# Reading a Minibinder Interface on uL11m, Mutation by Mutation

The target is the large ribosomal subunit protein uL11m from Spirotrichea.

Target sequence: MNTGPAYKACVRLYVNAGVAKPSPKIGQALGPLGINMMQFCKEFNDRTGQYNPEVPMRVILSAYVDRSFKFIIKPPPTSWFVKKAAGLQKASDKPGQNIPGRVGIKYIYEIAKVKQEVDPDLRQHDIEGICRMIMGSVRSMGLQVVEDTLPPEPLKIEV

Starting binder sequence: MEEGEESEEEREEREEREERRARMASFLIIINFFPFSPSELEELEEAFEEKGDLIDFMRKKLSQ

Predicted structure:
Amino acid sequence: MNTGPAYKACVRLYVNAGVAKPSPKIGQALGPLGINMMQFCKEFNDRTGQYNPEVPMRVILSAYVDRSFKFIIKPPPTSWFVKKAAGLQKASDKPGQNIPGRVGIKYIYEIAKVKQEVDPDLRQHDIEGICRMIMGSVRSMGLQVVEDTLPPEPLKIEV
Amino acid sequence: MEEGEESEEEREEREEREERRARMASFLIIINFFPFSPSELEELEEAFEEKGDLIDFMRKKLSQ
């Protein structure tokens, strides 16, 4: 496996906001790189203290030869947003076998508004562009995007 | 059941329920994303009921 010469290594992991601790998961990722796990956890927690602890943040860490590191923190994947938005859809009929389910364009617009605010990389995109990105992700999850009158269906719930 | 005919009043009520459900998506995401104090939750719930802009509440949390 090749890591690019500009970095000594790049590591990707999910860490829950504000509650990072030295753990086997973090140790397996950072230990071989000689990175101080306590320093990483402290810096990560300092930068993610404004979020709920159950929010899984995406970390992309770049390690360097001198054992220094830099990392960026990205919001959860689109599937997390869709699942949280779907939390209100199970009020009436059980879907039975709703795979793939349906997601209305109005829901996608609401998700896009939230994502635009939490993701600095999306600030340069207009709301319609973000909606198109989310539609692609939703279709990749096996869901249909429908126009404005989506009945309340679970995105992926079996009963 | 009988569902071939819907009065204009019934259609408007259905569309309002559907719109409210879509708006609730933002509300649910926001409360799962950020910790809010009880007083902040009360303001957020009031803004949701008044069809206000919930994103302003997110901006406050992100700027802290």
């Amino acid at each position: 496996m090749n890591t690019g010469p500009a970095y000594k290594a790049c590591v990707r992991l999910y860490v829950n906001a504000g509650v990072a601790k030295p753990s086997p998961k973090i140790g397996q990722a950072l230990g071989p790189l000689g990175i101080n796990m306590m320093q990483f956890c402290k810096e990560f927690n300092d930068r993610t203290g404004q979020y709920n602890p159950e929010v899984p943040m995406r970390v992309i860490l770049s390690a360097y030869v001198d054992r220094s590191f830099k990392f960026i923190i990205k919001p959860p994947p689109t599937s997390w947003f869709v699942k949280k938005a779907a939390g209100l859809q199970k009020a009436s009929d059980k879907p039975g076998q709703n795979i793939p389910g349906r997601v209305g364009i109005k829901y996608i617009y609401e998700i896009a508004k939230v994502k635009q605010e939490v993701d600095p990389d999306l600030r340069q995109h207009d709301i319609e562009g973000i909606c198109r990105m989310i539609m692609g992700s939703v279709r990749s999850m096996g869901l249909q995007v429908v126009e404005d009158t989506l009945p309340p269906e679970p995105l992926k719930i079996e009963v | 059941m009988e569902e071939g005919e819907e009065s204009e009043e019934e259609r408007e009520e259905r569309e309002e329920r559907e719109e409210r459900r879509a708006r609730m998506a933002s509300f649910l995401i926001i409360i799962n994303f950020f910790p809010f104090s009880p007083s902040e939750l009360e303001e957020l719930e009031e803004a949701f009921e008044e069809k206000g802009d919930l994103i302003d509440f997110m901006r406050k949390k992100l700027s802290q």

Nothing here is measured: the structures are predicted, and each effect reported rests on how a structure prediction model scores the interface.

## Position 33, near the end of helix 1

Let's begin with a single mutation on the starting design, F33N. This variant ranks far worse, so the starting design remains the baseline. Phe33 of the binder packs on the target's Tyr51, Val55, Pro76, Trp80, Phe81 and Val118, and its backbone hydrogen-bonds with the backbone of Asn52. With asparagine, the model no longer settles on a reliable placement, so there are no new contacts to read. The likely reason is that a small polar side chain cannot replace an aromatic ring among so many hydrophobic neighbors.

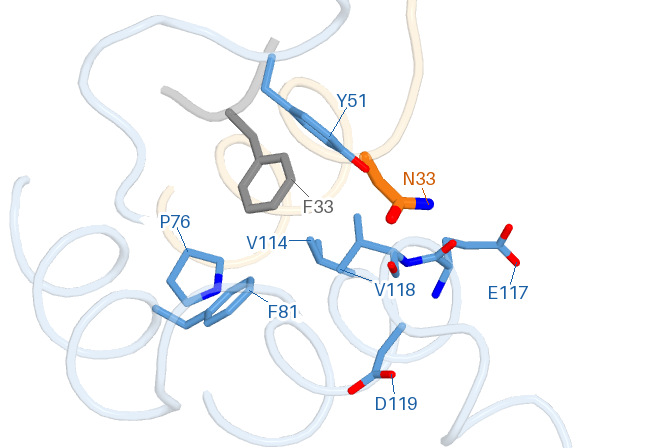
F33N, with the variant laid onto the earlier design's pose, near target residues Tyr51, Pro76, Phe81 and Val118; the old side chain is gray, the new one orange and the target's residues blue. In every panel, a dashed line is a polar contact in that particular model; the text goes by what most predictions agree on, which may be fewer bonds.

At the same position, the next variant is F33Y. It ranks better and becomes the baseline. Tyr33 keeps the packing on Tyr51, Pro76, Trp80, Phe81 and Val118, and keeps the backbone pairing with Asn52. It loses the contact with Val55, and the binder's Ser26 drops a hydrogen bond to the backbone of Glu110. The ring is preserved, which fits the result, but no new contact explains the gain.

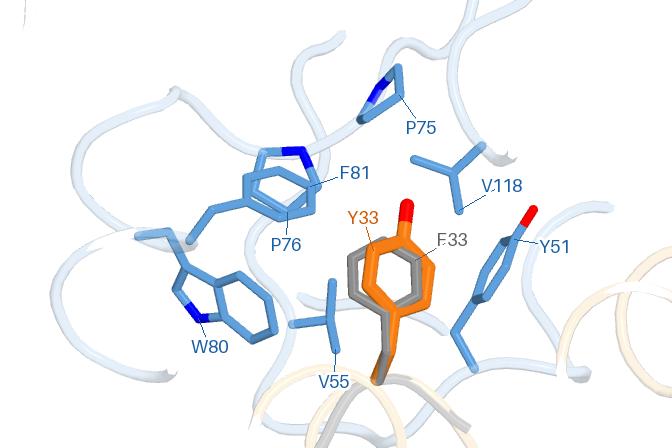
F33Y, near target residues Tyr51, Val55, Pro76, Trp80, Phe81 and Val118.

## Along helix 1

Now three mutations together on helix 1: A25M + S26K + N32A. The variant is computed to be strongly unfavorable, and the baseline stays. The contacts are mixed. Met25 reaches beyond Ala85 and Tyr107 to Leu88, Glu110 and Ile111. Lys26 trades a hydrogen bond to Glu110 for a salt bridge, but sits close to the like-charged Lys113. Ala32 keeps its backbone hydrogen bond to Asn52 and its packing on Trp80, but loses Lys84. Elsewhere, the binder's Ile29 comes away from Ala85 and Ile111, and Ile55 from Val114. Perhaps the bulkier Met25 displaces its neighbors; the three effects cannot be separated.

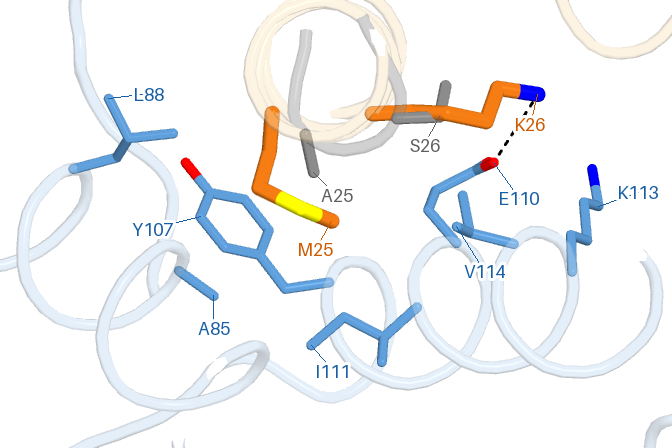
A25M and S26K, near target residues Ala85, Leu88, Tyr107, Glu110, Ile111, Lys113 and Val114.

Next comes E19K + Y33H, and this pair is expected to hurt badly. The baseline does not change. Before the mutations, Glu19 forms a salt bridge with the target's Lys106, while Tyr33 fills the aromatic and hydrophobic site we have just seen. Afterwards, the predicted complex is too uncertain to interpret. One plausible cost is charge: lysine at position 19 would put a positive group where Lys106 had a negative partner. How much of the fall belongs to histidine is unknown.

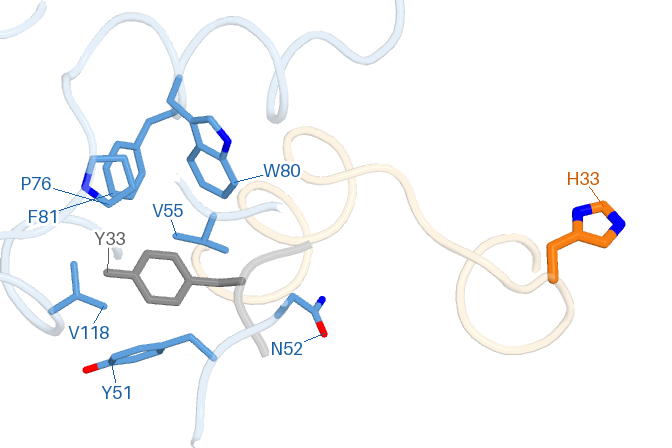
Y33H, with the variant laid onto the earlier design's pose, near target residues Tyr51, Asn52, Val55, Pro76, Trp80, Phe81 and Val118.

Staying on this helix, R21K + A25G ranks worse than the baseline, which is kept. Arg21 only grazes Tyr107, and Lys21 only grazes Leu150, so little changes there. Ala25 packs on Ala85 and Tyr107, whereas Gly25 has just a faint contact with Ala85. Glu19 gains packing on Lys106, and Ser26 regains its hydrogen bond to the backbone of Glu110, yet the total still falls. Losing the small methyl group of Ala25 is a reasonable explanation, though not an isolated one.

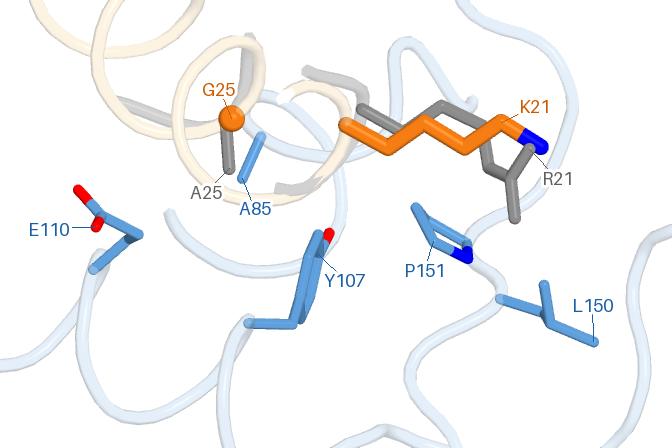
R21K and A25G, near target residues Ala85, Tyr107, Glu110, Leu150 and Pro151.

## The turn after helix 1

We move to the turn with N32M + P35Y. This variant ranks far worse, leaving the baseline as it was. In the baseline, Asn32 hydrogen-bonds to Asn52 through its backbone and packs on Trp80 and Lys84. Pro35, in the loop, packs on Gln50, Tyr51 and Asn52. The model cannot place the double variant dependably. Both new side chains are larger, so crowding is a possible cause, but the pair does not tell us which position suffers.

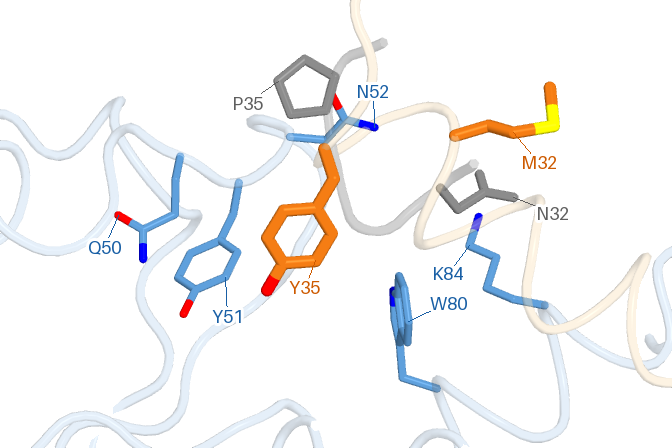
P35Y and N32M, with the variant laid onto the earlier design's pose, near target residues Gln50, Tyr51, Asn52, Trp80 and Lys84.

Between those two positions lies Phe34, mutated here in R21L + F34H. The combination is computed to be strongly unfavorable; the baseline holds. Phe34 packs on Tyr51, and its backbone hydrogen-bonds to Asn52. Arg21 has only slight contact with Tyr107. The new interface is not predicted clearly enough to describe. Histidine is more polar than phenylalanine and may pack less well on Tyr51, but R21L is also present.

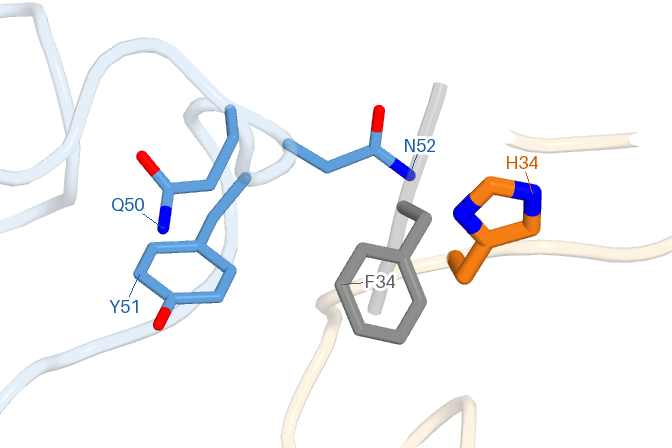
F34H, with the variant laid onto the earlier design's pose, near target residues Gln50, Tyr51 and Asn52.

## Helix 1 and helix 3 against the target

With E15D + Y33F + L62Y, we touch both helices. The variant ranks far worse, and the baseline stands. Glu15 has no lasting contact with the target. Tyr33 is back to phenylalanine, the residue of the starting design. Leu62, on helix 3, packs on Tyr51, Glu117 and Val118, where a larger tyrosine might not fit. No trustworthy arrangement emerges for the variant, so that remains a guess, and the blame cannot be divided among the three.

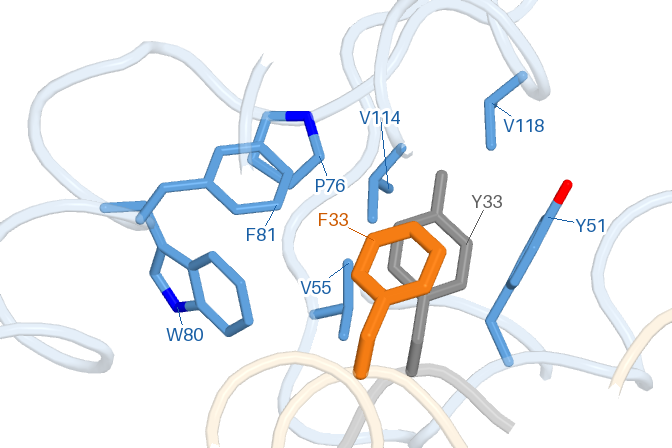
Y33F, near target residues Tyr51, Val55, Pro76, Trp80, Phe81, Val114 and Val118.

Back on helix 1, R23E + I31A ranks worse, so the baseline is unchanged. At position 23, both arginine and glutamate merely graze Glu110, but glutamate brings a like charge toward it. Ile31 starts with a backbone hydrogen bond to Asn52; Ala31 loses it and has little contact left. The backbone hydrogen bond from the binder's Phe34 to Asn52 disappears too. This weaker hold on Asn52 may explain the drop, with R23E as a possible contributor.

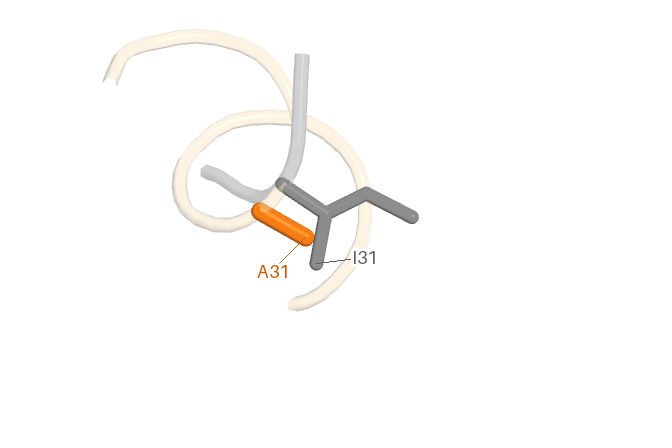
I31A, with no target residue close enough to be drawn.

Both helices change again in L28Q + M58F, which is expected to hurt badly. We keep the baseline. Leu28, on helix 1, lightly touches Lys84, Ala85 and Gly87. Met58, on helix 3, packs on Val114, Glu117 and Val118. Once both are mutated, the predicted contacts cannot be relied on. Phenylalanine is more rigid than methionine and may fit this surface less easily, but glutamine's added polarity is an equally open explanation.

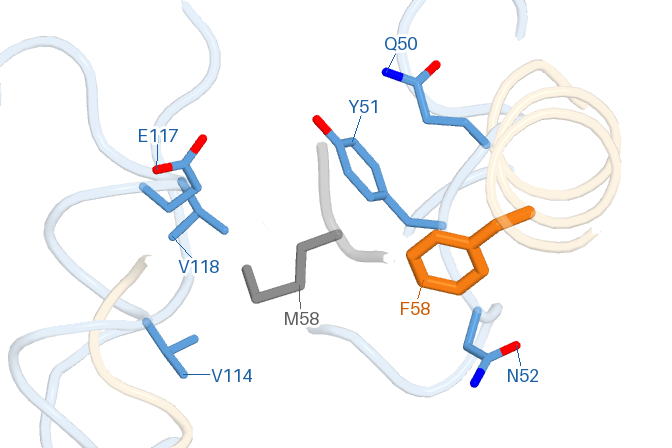
M58F, with the variant laid onto the earlier design's pose, near target residues Gln50, Tyr51, Asn52, Val114, Glu117 and Val118.

Histidine returns to the turn in E15Q + F34H + K61Q. The result ranks far worse, and the baseline remains. Glu15 makes no steady contact, and Lys61 on helix 3 barely reaches Gln50. Phe34 is the only one of the three with substantial contacts, through Tyr51 and Asn52. Again, the model offers no dependable pose. Swapping a hydrophobic ring for a more polar one is the likeliest problem, though this remains an inference from a combined variant.

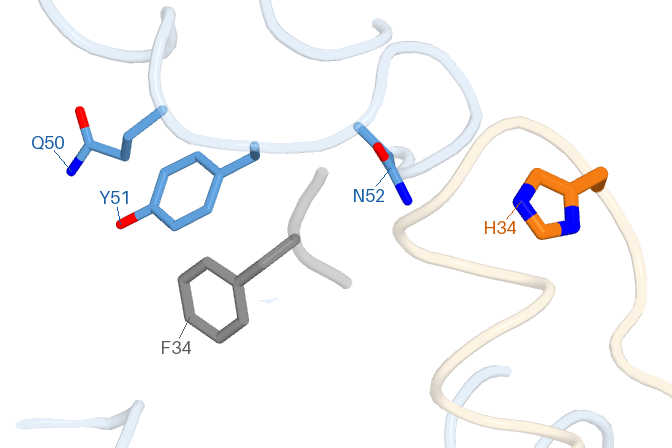
F34H, with the variant laid onto the earlier design's pose, near target residues Gln50, Tyr51 and Asn52.

## The helix end and its loop

Here is another triple, R21M + N32D + F34L. It ranks better and becomes the new baseline. Asp32 keeps the backbone hydrogen bond to Asn52 and the packing on Trp80 and Lys84, then adds a salt bridge with Lys84. Leu34 retains both the packing on Tyr51 and the backbone hydrogen bond to Asn52. Met21, like Arg21, only grazes Tyr107. Some packing by Ile29, Tyr33 and Leu62 is lost, while Ala22 gains Tyr107. The new charge pair is a sensible reason for the gain, but the mutations are not tested separately.

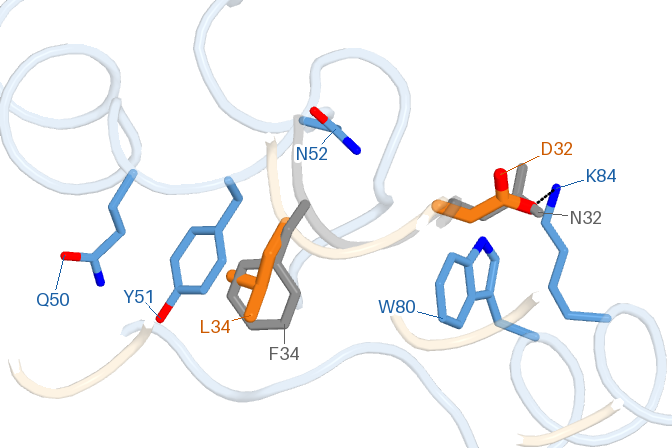
N32D and F34L, near target residues Gln50, Tyr51, Asn52, Trp80 and Lys84.

On that baseline, E18S + P35T + R59N ranks worse and is not carried forward. Several contacts actually appear: Ser18 hydrogen-bonds to Lys106 and Thr149, and Thr35 forms hydrogen bonds with the backbone of Gln50. But Thr35 no longer packs on Tyr51. On helix 3, Asn59 still packs on and hydrogen-bonds to Glu117, yet the salt bridge made by Arg59 is gone. Losing that charge pair may outweigh the additions, although three positions changed together.

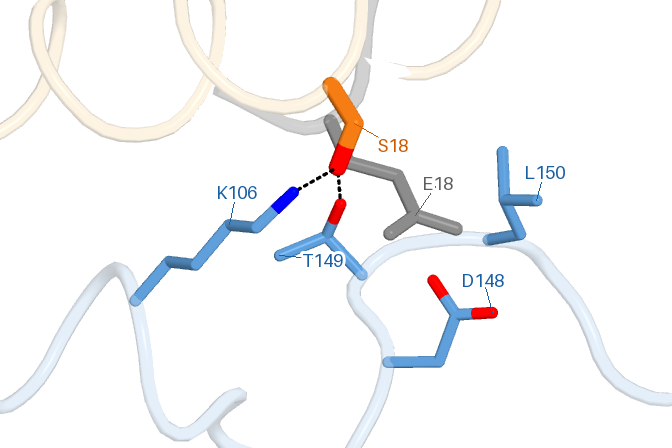
E18S, near target residues Lys106, Asp148, Thr149 and Leu150.

## The outer face of helix 1, and helix 3

The pair S26A + D56A is computed to be favorable, and this variant is the baseline from here on. Ser26 gives up its hydrogen bond to Glu110; Ala26 only brushes Glu110 and Val114. Asp56, on helix 3, has no steady contact with the target, and neither does Ala56. Meanwhile, the binder's Glu18 comes near Asp148, a pairing of like charges. These contacts do not explain the improvement, nor can it be assigned to either mutation.

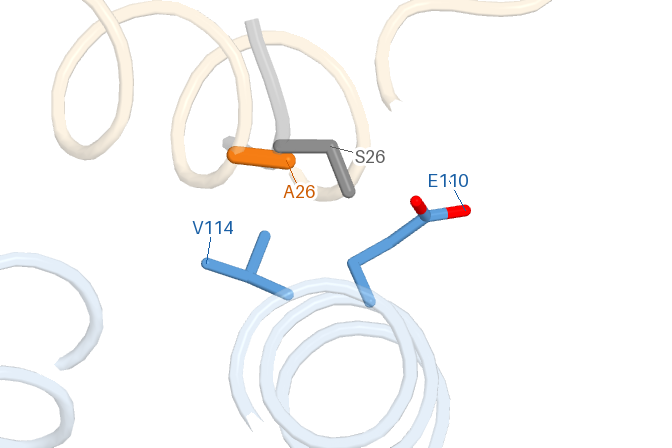
S26A, near target residues Glu110 and Val114.

Now consider E3P + M58L. The variant ranks level with the baseline, which we retain. Residue 3 lies in a loop away from the target, before and after. Leu58 packs on the same Val114, Glu117 and Val118 as Met58. Leu62 gains packing on Glu117 and Val118, with no clear benefit overall. Leucine is also hydrophobic and similar in size to methionine, which probably explains why the exchange is tolerated.

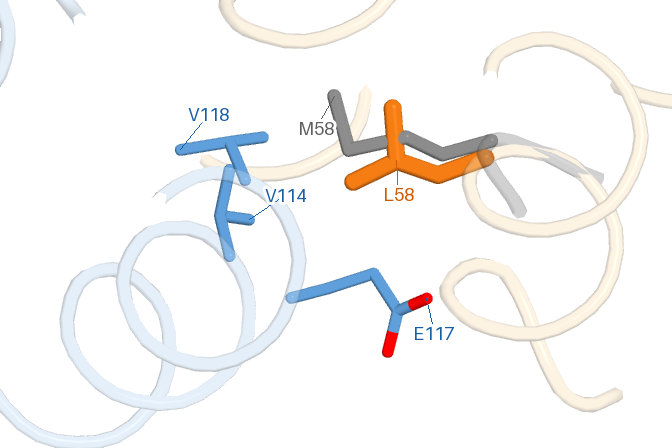
M58L, near target residues Val114, Glu117 and Val118.

## The loop proline and the N-terminus

P35L gives us position 35 on its own. This single mutation ranks far worse, and the baseline stays. Pro35 packs on Gln50, Tyr51 and Asn52; with leucine, the predicted complex loses its reliability. Leucine is hydrophobic too, so greasiness alone is evidently not enough. Proline's rigidity may help hold the turn, an inference that also fits the poorer results with tyrosine and threonine.

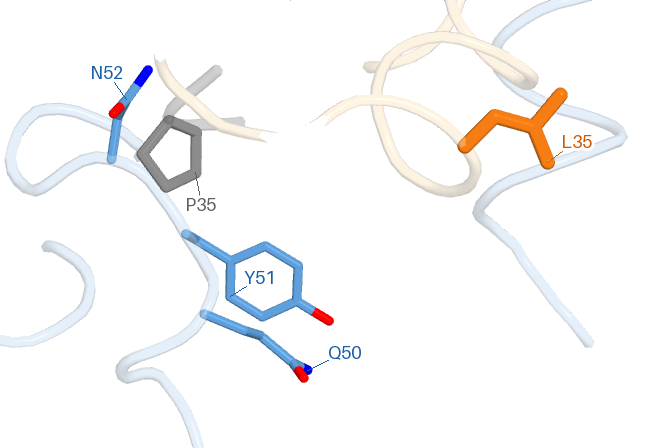
P35L, with the variant laid onto the earlier design's pose, near target residues Gln50, Tyr51 and Asn52.

Finally, E3P is tried alone, and its computed effect is about neutral. The baseline is kept. Neither glutamate nor proline makes lasting contact with the target, which fits the lack of change. It also helps us read the earlier pair: with E3P neutral by itself, M58L appears to add little either way.

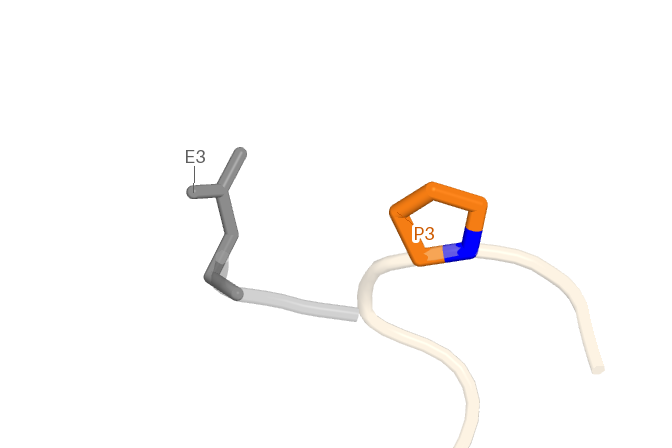
E3P, with the old binder laid onto the new pose and no target residue close enough to be drawn.

## The assembled interface

The best design overall is the S26A + D56A variant, which also carries R21M, N32D, F33Y and F34L. It ranks far better than the starting design, and its interface is predicted with confidence.

Final binder sequence: MEEGEESEEEREEREEREERMARMAAFLIIIDYLPFSPSELEELEEAFEEKGDLIAFMRKKLSQ

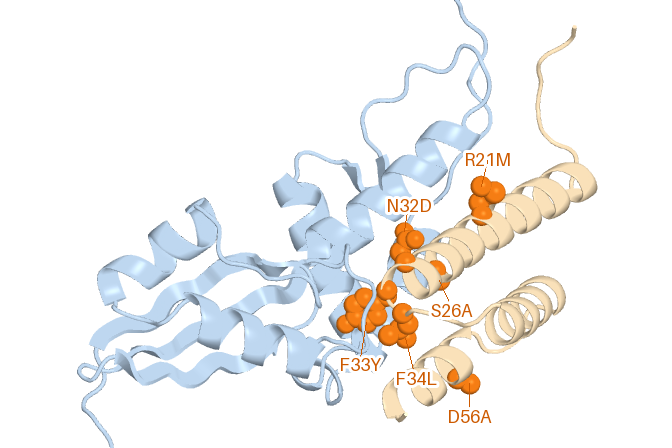
The whole final complex, with the target in pale blue, the binder in pale orange and the side chains that differ from the start as orange spheres.

## What this target wants from a binder

The predictions favor a binder whose helix 1 ends in an aromatic residue. Position 33 meets Tyr51, Pro76, Trp80 and Val118, and tyrosine is the best choice tried; asparagine alone is strongly disfavored. Beside it, aspartate at 32 can pair with Lys84, though its benefit is not isolated. Position 34 appears to suit a hydrophobic side chain, since leucine appears in a better variant and histidine only in much worse ones. Proline at 35 is the clearest loop preference: leucine alone costs a great deal.

Further along helix 1, alanine at 25 is the safest choice seen against Ala85 and Tyr107, and isoleucine at 31 accompanies the hold on Asn52. Glutamate at 19 suits Lys106. On helix 3, methionine or leucine at 58 serves Val114 and Val118, while arginine at 59 complements Glu117. Support for these preferences is weaker where mutations came together.

What the predictions advise against is polarity in the aromatic site, loss of the proline turn, and like charges facing each other. More contacts do not guarantee a better rank, and some gains, such as that of S26A + D56A, remain unexplained.